# Reading a nanobody interface, substitution by substitution

The target was a CVNH domain-containing protein from Halomonadaceae: MKAIKVAANAAVLGTCLVSISVGAQQVPRFNVEAHCEQVASISGDSSNMLYNSCIDIEQTAYSGLKGQWSSLPANIQNHCRDVASVTGPGSYSLLESCVDMEVSAGNNRSEFSFD

The starting nanobody, numbered sequentially along its chain, was: EVKLVESGGGLVQPGGSLRLSCAASGFTGVFDIMGWYRQTPGKQRDLVADITIYGRAYYGDSVKGRFTISRDNTKNTVYLQMNSLKPEDTAVYYCAAISLTVRPSIYWGQGTQVTVSS

This is the structural model for those sequences.
Amino acid sequence: MKAIKVAANAAVLGTCLVSISVGAQQVPRFNVEAHCEQVASISGDSSNMLYNSCIDIEQTAYSGLKGQWSSLPANIQNHCRDVASVTGPGSYSLLESCVDMEVSAGNNRSEFSFD
Amino acid sequence: EVKLVESGGGLVQPGGSLRLSCAASGFTGVFDIMGWYRQTPGKQRDLVADITIYGRAYYGDSVKGRFTISRDNTKNTVYLQMNSLKPEDTAVYYCAAISLTVRPSIYWGQGTQVTVSS
Repeated sequence: MKAIKVAANAAVLGTCLVSISVGAQQVPRFNVEAHCEQVASISGDSSNMLYNSCIDIEQTAYSGLKGQWSSLPANIQNHCRDVASVTGPGSYSLLESCVDMEVSAGNNRSEFSFD
Repeated sequence: EVKLVESGGGLVQPGGSLRLSCAASGFTGVFDIMGWYRQTPGKQRDLVADITIYGRAYYGDSVKGRFTISRDNTKNTVYLQMNSLKPEDTAVYYCAAISLTVRPSIYWGQGTQVTVSS
């Protein structure tokens, strides 16, 4: 009775979690416009051209990440989400750079030597 | 220890052309945005043109159609081809490079004088 209810509750909660969340991995949502407002002011006065350049970089990075995000190991997803959010609003350019470095490092793990 | 070195400035007659170059050294990786600003005495630096790491270029209205920006990511170098030069284009031209990292940073060259005079 309790084991069946716990398993049924866990299956219901697990089914709800599996049905609504576990089956899909989504690219984090960042406030790109807030990020690019900050970038637009990096040289002093705000620049519409620099804002547009920032948006172009962010849009391109986001589009590239959409194609690979769900196939990344969860540890890379979590680590790089934290890295990309350090600046506050978050940045897809930074997220993509972190992902690229982590994937590359995972493919070429170094060995230490006391020689 | 990032260093930007401009070249290609000088004196030119109205209607003439110049090509500016700016090579970056001391930076690991590729800058996200490289560009050219210009400044006349007593005024703020104005963004003339910039180009993203993906090759998309943006221009100020006064130079659109006359100036072309390009970059070589393997050399961390940005170029500005300036055609149909006008006296109003007379300024010190500064190379700028932007890295969009955890702490976005902008780096400046020392500037190169462009003088358009008849």

All structures and binding outcomes here were computed by a model, and none was measured.

## CDR2 and CDR3 against the target's helices

The first round tried D50I in the binder's CDR2, where the aspartate hydrogen-bonded to target S53. Relative to the incumbent (the best design so far), the predicted interaction was far weaker. The model could not place the variant reliably. Isoleucine's side chain cannot form that hydrogen bond, and its branched shape may also have fitted poorly.

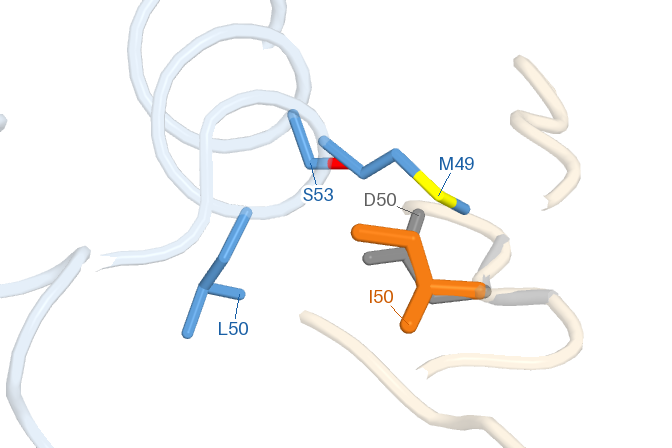
D50I laid onto the earlier pose near target M49, L50 and S53, with the old side chain gray, the new one orange and target residues blue. Dashes in these pictures mark polar contacts in a single prediction; the text follows the consensus of the predictions, so the two can differ.

Next came V102I in CDR3, where the valine rested against target V86 and L94. Predicted affinity showed no real departure from the incumbent, which stayed. The isoleucine touched only V86, so its extra carbon apparently found nothing useful to fill.

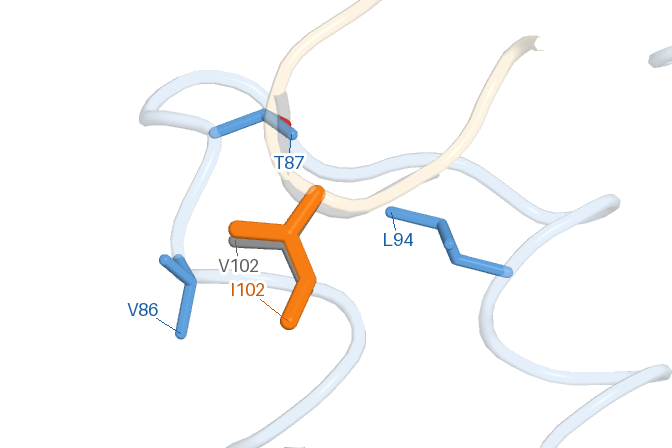
V102I with target V86, T87 and L94.

Round three paired D32R with Y54L. Binder D32, in CDR1, grazed target I57 and S93, while Y54, in CDR2, lay against target I57 and T60 and hydrogen-bonded to E96. With this pair included, the binder was expected to underperform the incumbent.

R32 bonded to target S97, and L54 kept only T60. Binder T52 and Y58 also lost their hydrogen bonds to target D56 and the N52 backbone. CDR2 may have loosened generally, but neither substitution could be blamed alone.

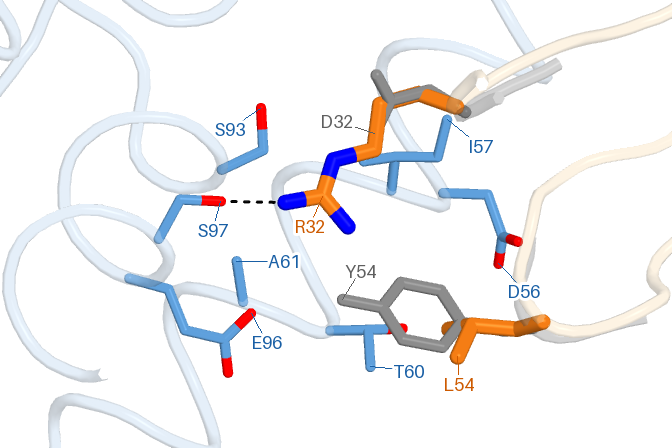
D32R and Y54L with target residues including I57, T60, S93, E96 and S97.

Round four made L100F in CDR3, where the leucine contacted target V39 and I57. The computed outcome was a gain, and the variant became the incumbent. The phenylalanine kept those partners and added target H35, C54, S93 and L94. Its broad ring probably filled the space between the target's helices more completely, outweighing the loss of binder Y37's contact with target S43 and binder T52's bond to target D56.

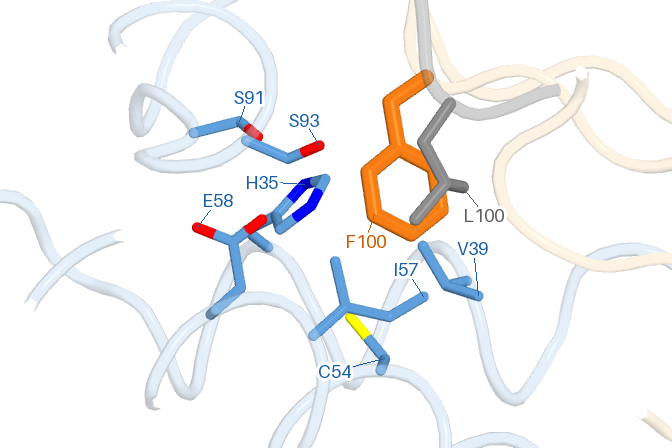
L100F with target residues including H35, V39, C54, I57 and S93.

V30T then changed a CDR1 residue that had no lasting contact with the target. Following this substitution, the binder was predicted to bind about as strongly as before, and the valine stayed. The threonine found no partner either, as would be expected outside the interface.

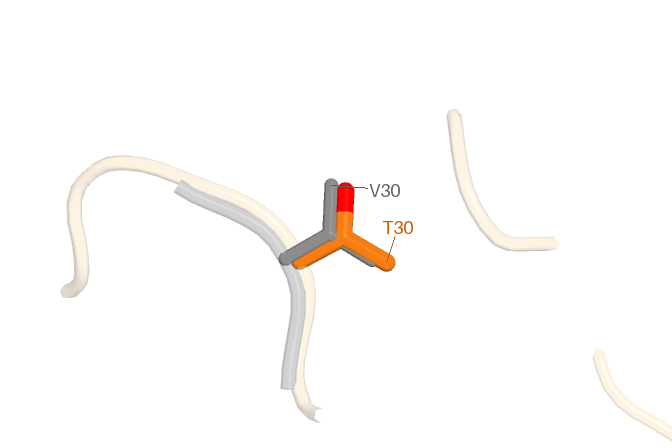
V30T, with no target residue close enough to draw.

## The middle of the binding face

In round six, F100S replaced the ring that sat among target H35, V39, C54, I57, S93 and L94. The modelled interaction became far weaker than the incumbent's, and no dependable pose emerged. A small, polar serine presumably left empty the space that leucine had partly filled and phenylalanine had filled better.

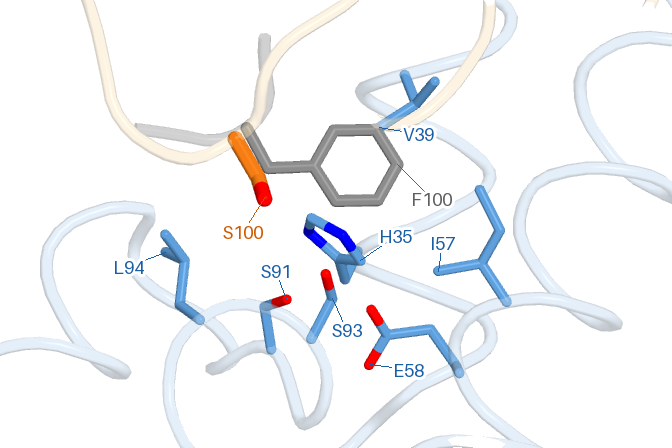
F100S with target residues including H35, V39, I57, S93 and L94.

T52R altered a CDR2 threonine nestled against target S53 and I57. Predicted affinity declined steeply from the incumbent. The arginine's contacts could not be read because the binder's placement was uncertain, but a long, charged side chain probably had too little room so close to the helix.

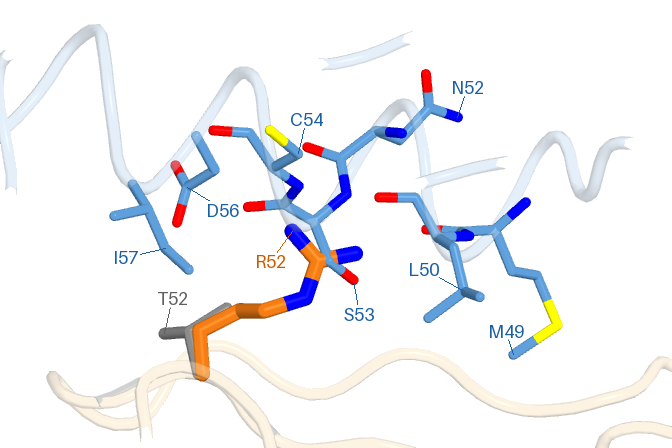
T52R laid onto the earlier pose, with target residues including N52, S53, D56 and I57.

Y54P exchanged the tyrosine that met target I57, T60 and E96. With proline there, the binder was expected to fall far short of the incumbent. P54 only brushed target D56 and T60. Besides having little reach, proline restricts the backbone, and it may have distorted the CDR2 turn.

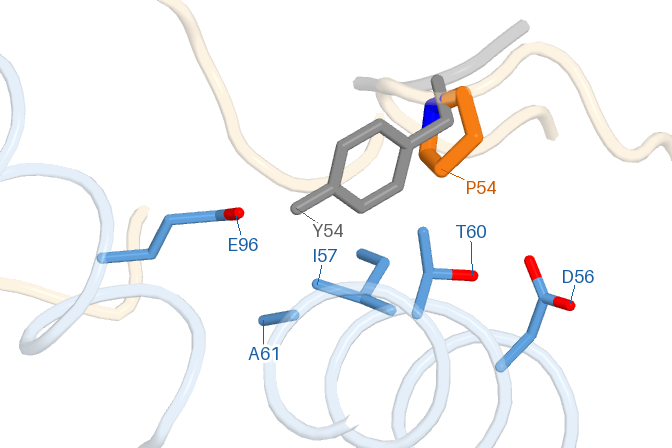
Y54P with target D56, I57, T60, A61 and E96.

Round nine tried D32N, at an aspartate that in the incumbent hydrogen-bonded to target S93. The predicted result was a gain, so N32 was carried forward alongside F100. The asparagine bonded to the same serine, leaving the improvement unexplained by contacts. One possibility is that shedding a negative charge helped near an acidic surface that includes target E96.

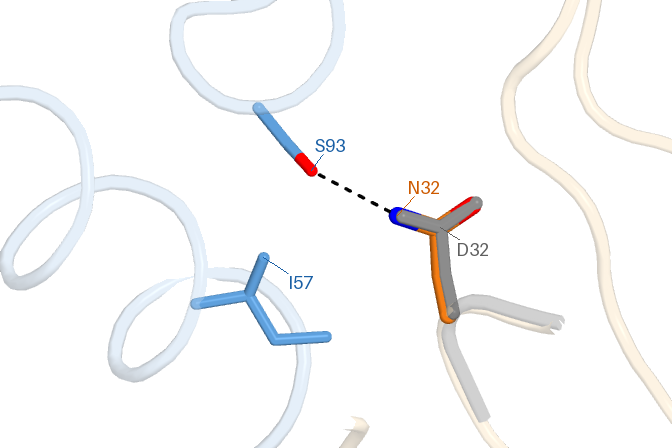
D32N with target I57 and S93.

## The target's loops and the neighboring helix

R103K changed a CDR3 arginine that just skimmed target T87. Afterward, modelled binding was about as strong as before, and the incumbent stood. The lysine skimmed T87 too, suggesting that the shape of this charged side chain mattered little.

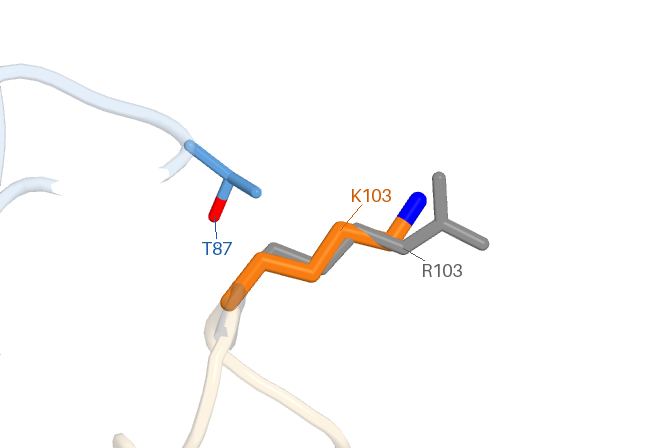
R103K beside target T87.

Round eleven, T52Y, returned to the threonine lying against target S53 and I57. Compared with the incumbent, it made the predicted interaction much weaker, with no trustworthy pose. Tyrosine and arginine differ in chemistry but are both much larger than threonine, so crowding was the simplest explanation for the two results.

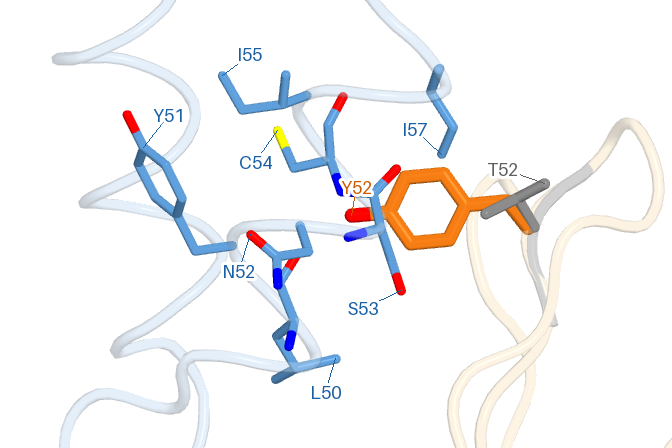
T52Y laid onto the earlier pose, with target residues including L50, S53, C54 and I57.

S105T modified a CDR3 serine in glancing contact with target I42. Computed affinity stayed level with the incumbent, and the substitution was dropped. The threonine's contact was just as faint, so the added methyl group apparently contributed little.

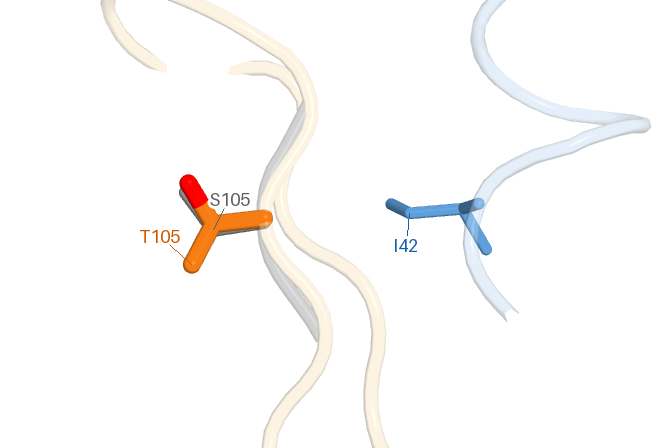
S105T beside target I42.

Round thirteen combined V102I and R103P. In the incumbent, binder V102 leaned on target T87 and made a backbone hydrogen bond to it, while R103 scarcely reached that residue. With both substitutions, the binder was predicted to outbind the incumbent, and both were kept.

I102 lay against target A84, S85, T87 and L94, without the backbone bond, and P103 had no steady partner. Binder P104 gained target Q38, while F100 gained target S93 and lost L94. Since V102I alone had been neutral in the starting design, the proline may have shaped the loop so that isoleucine fitted better. R103P was never tried alone, however, so the credit belonged to the pair.

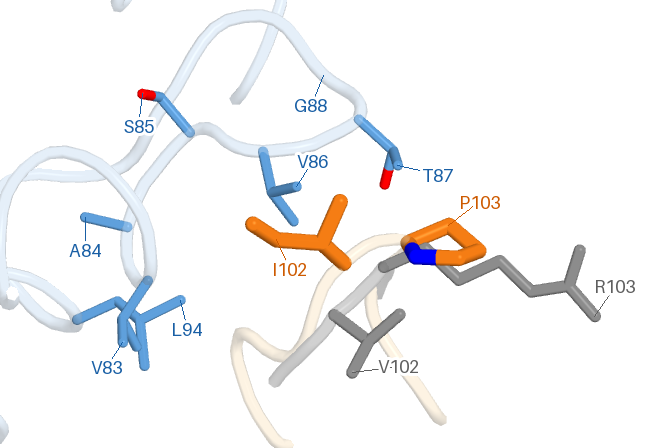
V102I and R103P with target V83 through G88 and L94.

Y54H and I102L came next. The tyrosine had engaged target I57, T60 and E96, and the isoleucine target A84, S85, T87 and L94. Against the incumbent, the computed outcome was a wash, and neither was adopted.

H54 touched only T60, while L102 kept A84, S85 and L94 and formed a backbone hydrogen bond to T87. Binder D50 and Y58 picked up target L50 and M49, respectively, and F100 lost target S93. Either the bond to E96 was dispensable or the new contacts made up for it.

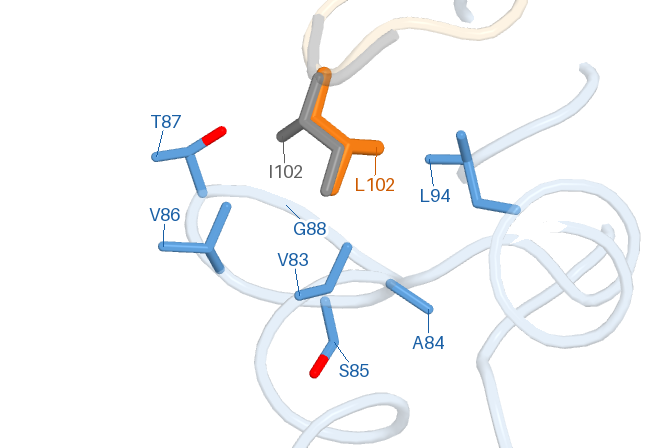
I102L with target V83 through G88 and L94.

## The CDR2 strands and their neighbors

Round fifteen made D50W, replacing the hydrogen-bond partner of target S53. Following the substitution, the binder was predicted to bind far more weakly, and its position was unresolved. As with isoleucine, a bulkier hydrophobic group had displaced a short polar one, probably both breaking the bond and crowding the helix.

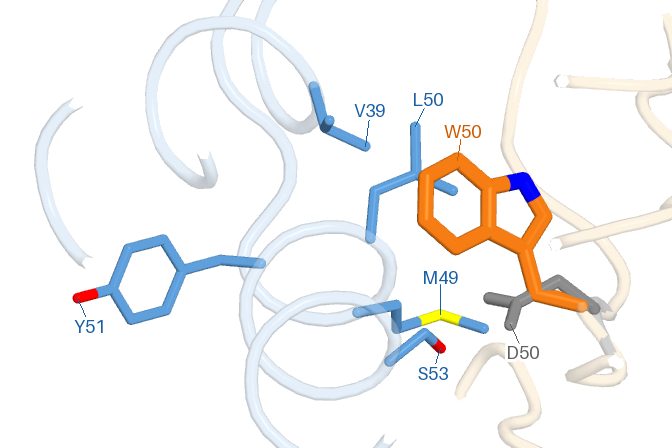
D50W laid onto the earlier pose, with target V39, M49, L50, Y51 and S53.

Y59I changed a CDR2 tyrosine that only grazed target M49. The predicted interaction was neither stronger nor weaker, so the incumbent remained. The isoleucine also grazed M49. Binder D50 gained contact with target L50, and binder Y58 reached target M49 and hydrogen-bonded to D56, but these additions seemed to be worth little.

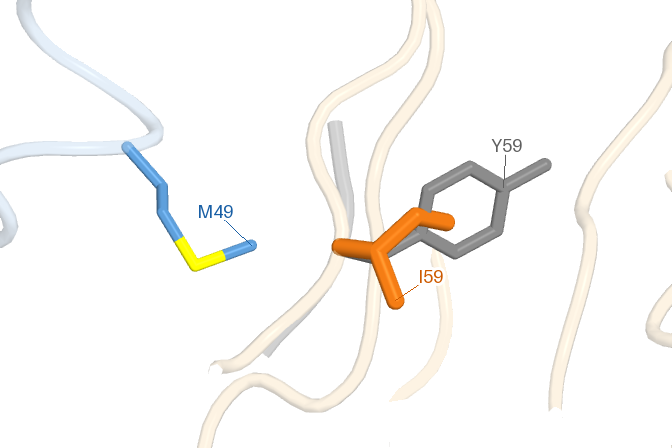
Y59I beside target M49.

Round seventeen joined Y54E with F100M. The tyrosine had contacted target I57, T60 and E96, and the phenylalanine target H35, V39, C54, I57 and S93. Predicted affinity dropped far below the incumbent's.

E54 retained only T60, and M100 touched target C54, I57 and E58. Binder N32 lost its bond to target S93 and I102 lost target A84 and S85, although Y58 gained target M49. Glutamate may have been repelled by target D56 and E96, and methionine may have filled the hollow poorly, but the effects could not be separated.

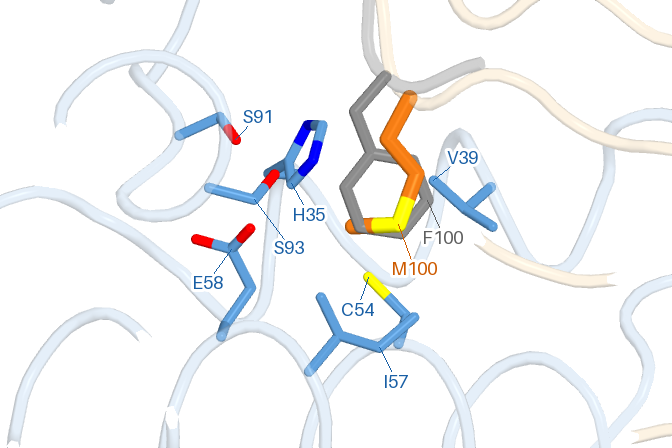
F100M with target residues including H35, V39, C54, I57 and E58.

N32L and D50F together replaced the side chains that hydrogen-bonded to target S93 and S53, respectively. Carrying both, the binder was expected to trail the incumbent by a wide margin. The model settled on no convincing pose. Neither new side chain could supply those bonds, and the earlier results at position 50 made D50F a plausible cause, leaving the effect of N32L unknown.

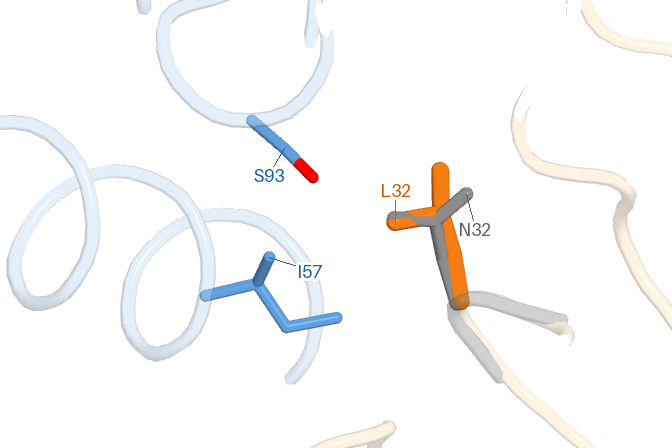
N32L laid onto the earlier pose, with target I57 and S93.

Round nineteen tried Y58K with P104M. Binder Y58 had rested on target N52 and S53, and P104 on target Q38 and V39. The predicted outcome against the incumbent was a large loss, with no reliable pose to inspect. Removing an aromatic contact, relaxing CDR3, or both could have been responsible.

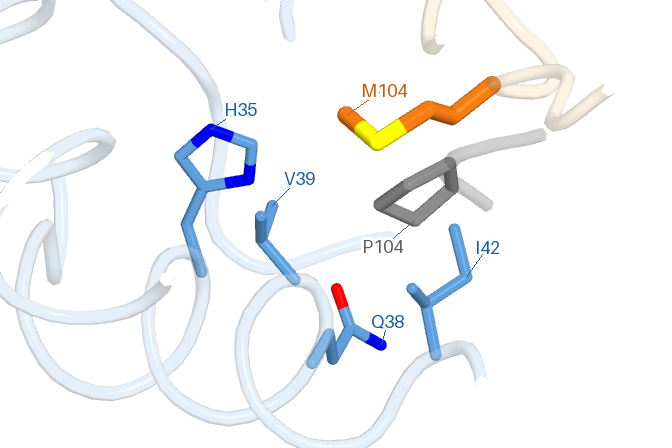
P104M laid onto the earlier pose, with target H35, Q38, V39 and I42.

## What this target wants from a binder

The best design carried D32N, L100F, V102I and R103P. It had a confidently modelled interface and was predicted to bind far better than the starting nanobody.

Its sequence was: EVKLVESGGGLVQPGGSLRLSCAASGFTGVFNIMGWYRQTPGKQRDLVADITIYGRAYYGDSVKGRFTISRDNTKNTVYLQMNSLKPEDTAVYYCAAISFTIPPSIYWGQGTQVTVSS

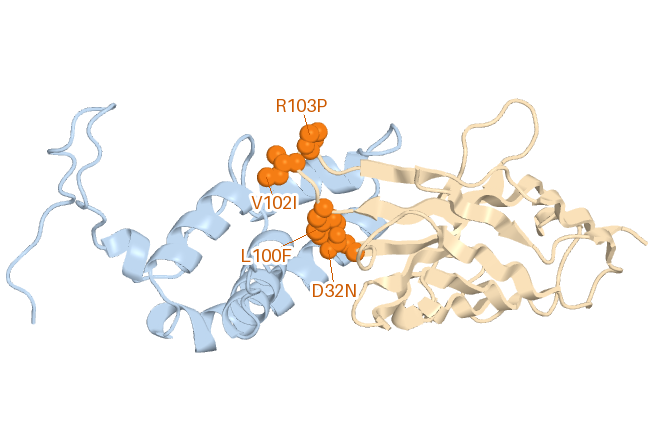
The whole final complex, with the target pale blue, the binder pale orange and side chains that differ from the start as orange spheres.

In CDR3, the predictions favored a large aromatic side chain at binder position 100, set among target H35, V39, C54 and I57. They also favored a branched hydrophobic residue at 102, against the target's A84 to T87 stretch, in combination with proline at 103. In CDR1, they preferred neutral asparagine to aspartate at 32 as the partner for target S93.

In CDR2, they favored keeping a short, polar D50 bonded to target S53 and a compact T52 beside target I57. Position 54 fared best with a ring, either tyrosine or, alongside I102L, histidine. Binder Y58 and P104 looked worth keeping, though they were only changed together. Binder I33 and I98 covered target L50, and R56 formed a salt bridge with target D56, but their importance went untested.

The predictions argued against bulky hydrophobic residues at binder position 50, large side chains at 52, proline at 54, serine at 100, and the pairs D32R with Y54L and Y54E with F100M. The substitutions tried at peripheral positions 30, 59 and 105 made little computed difference.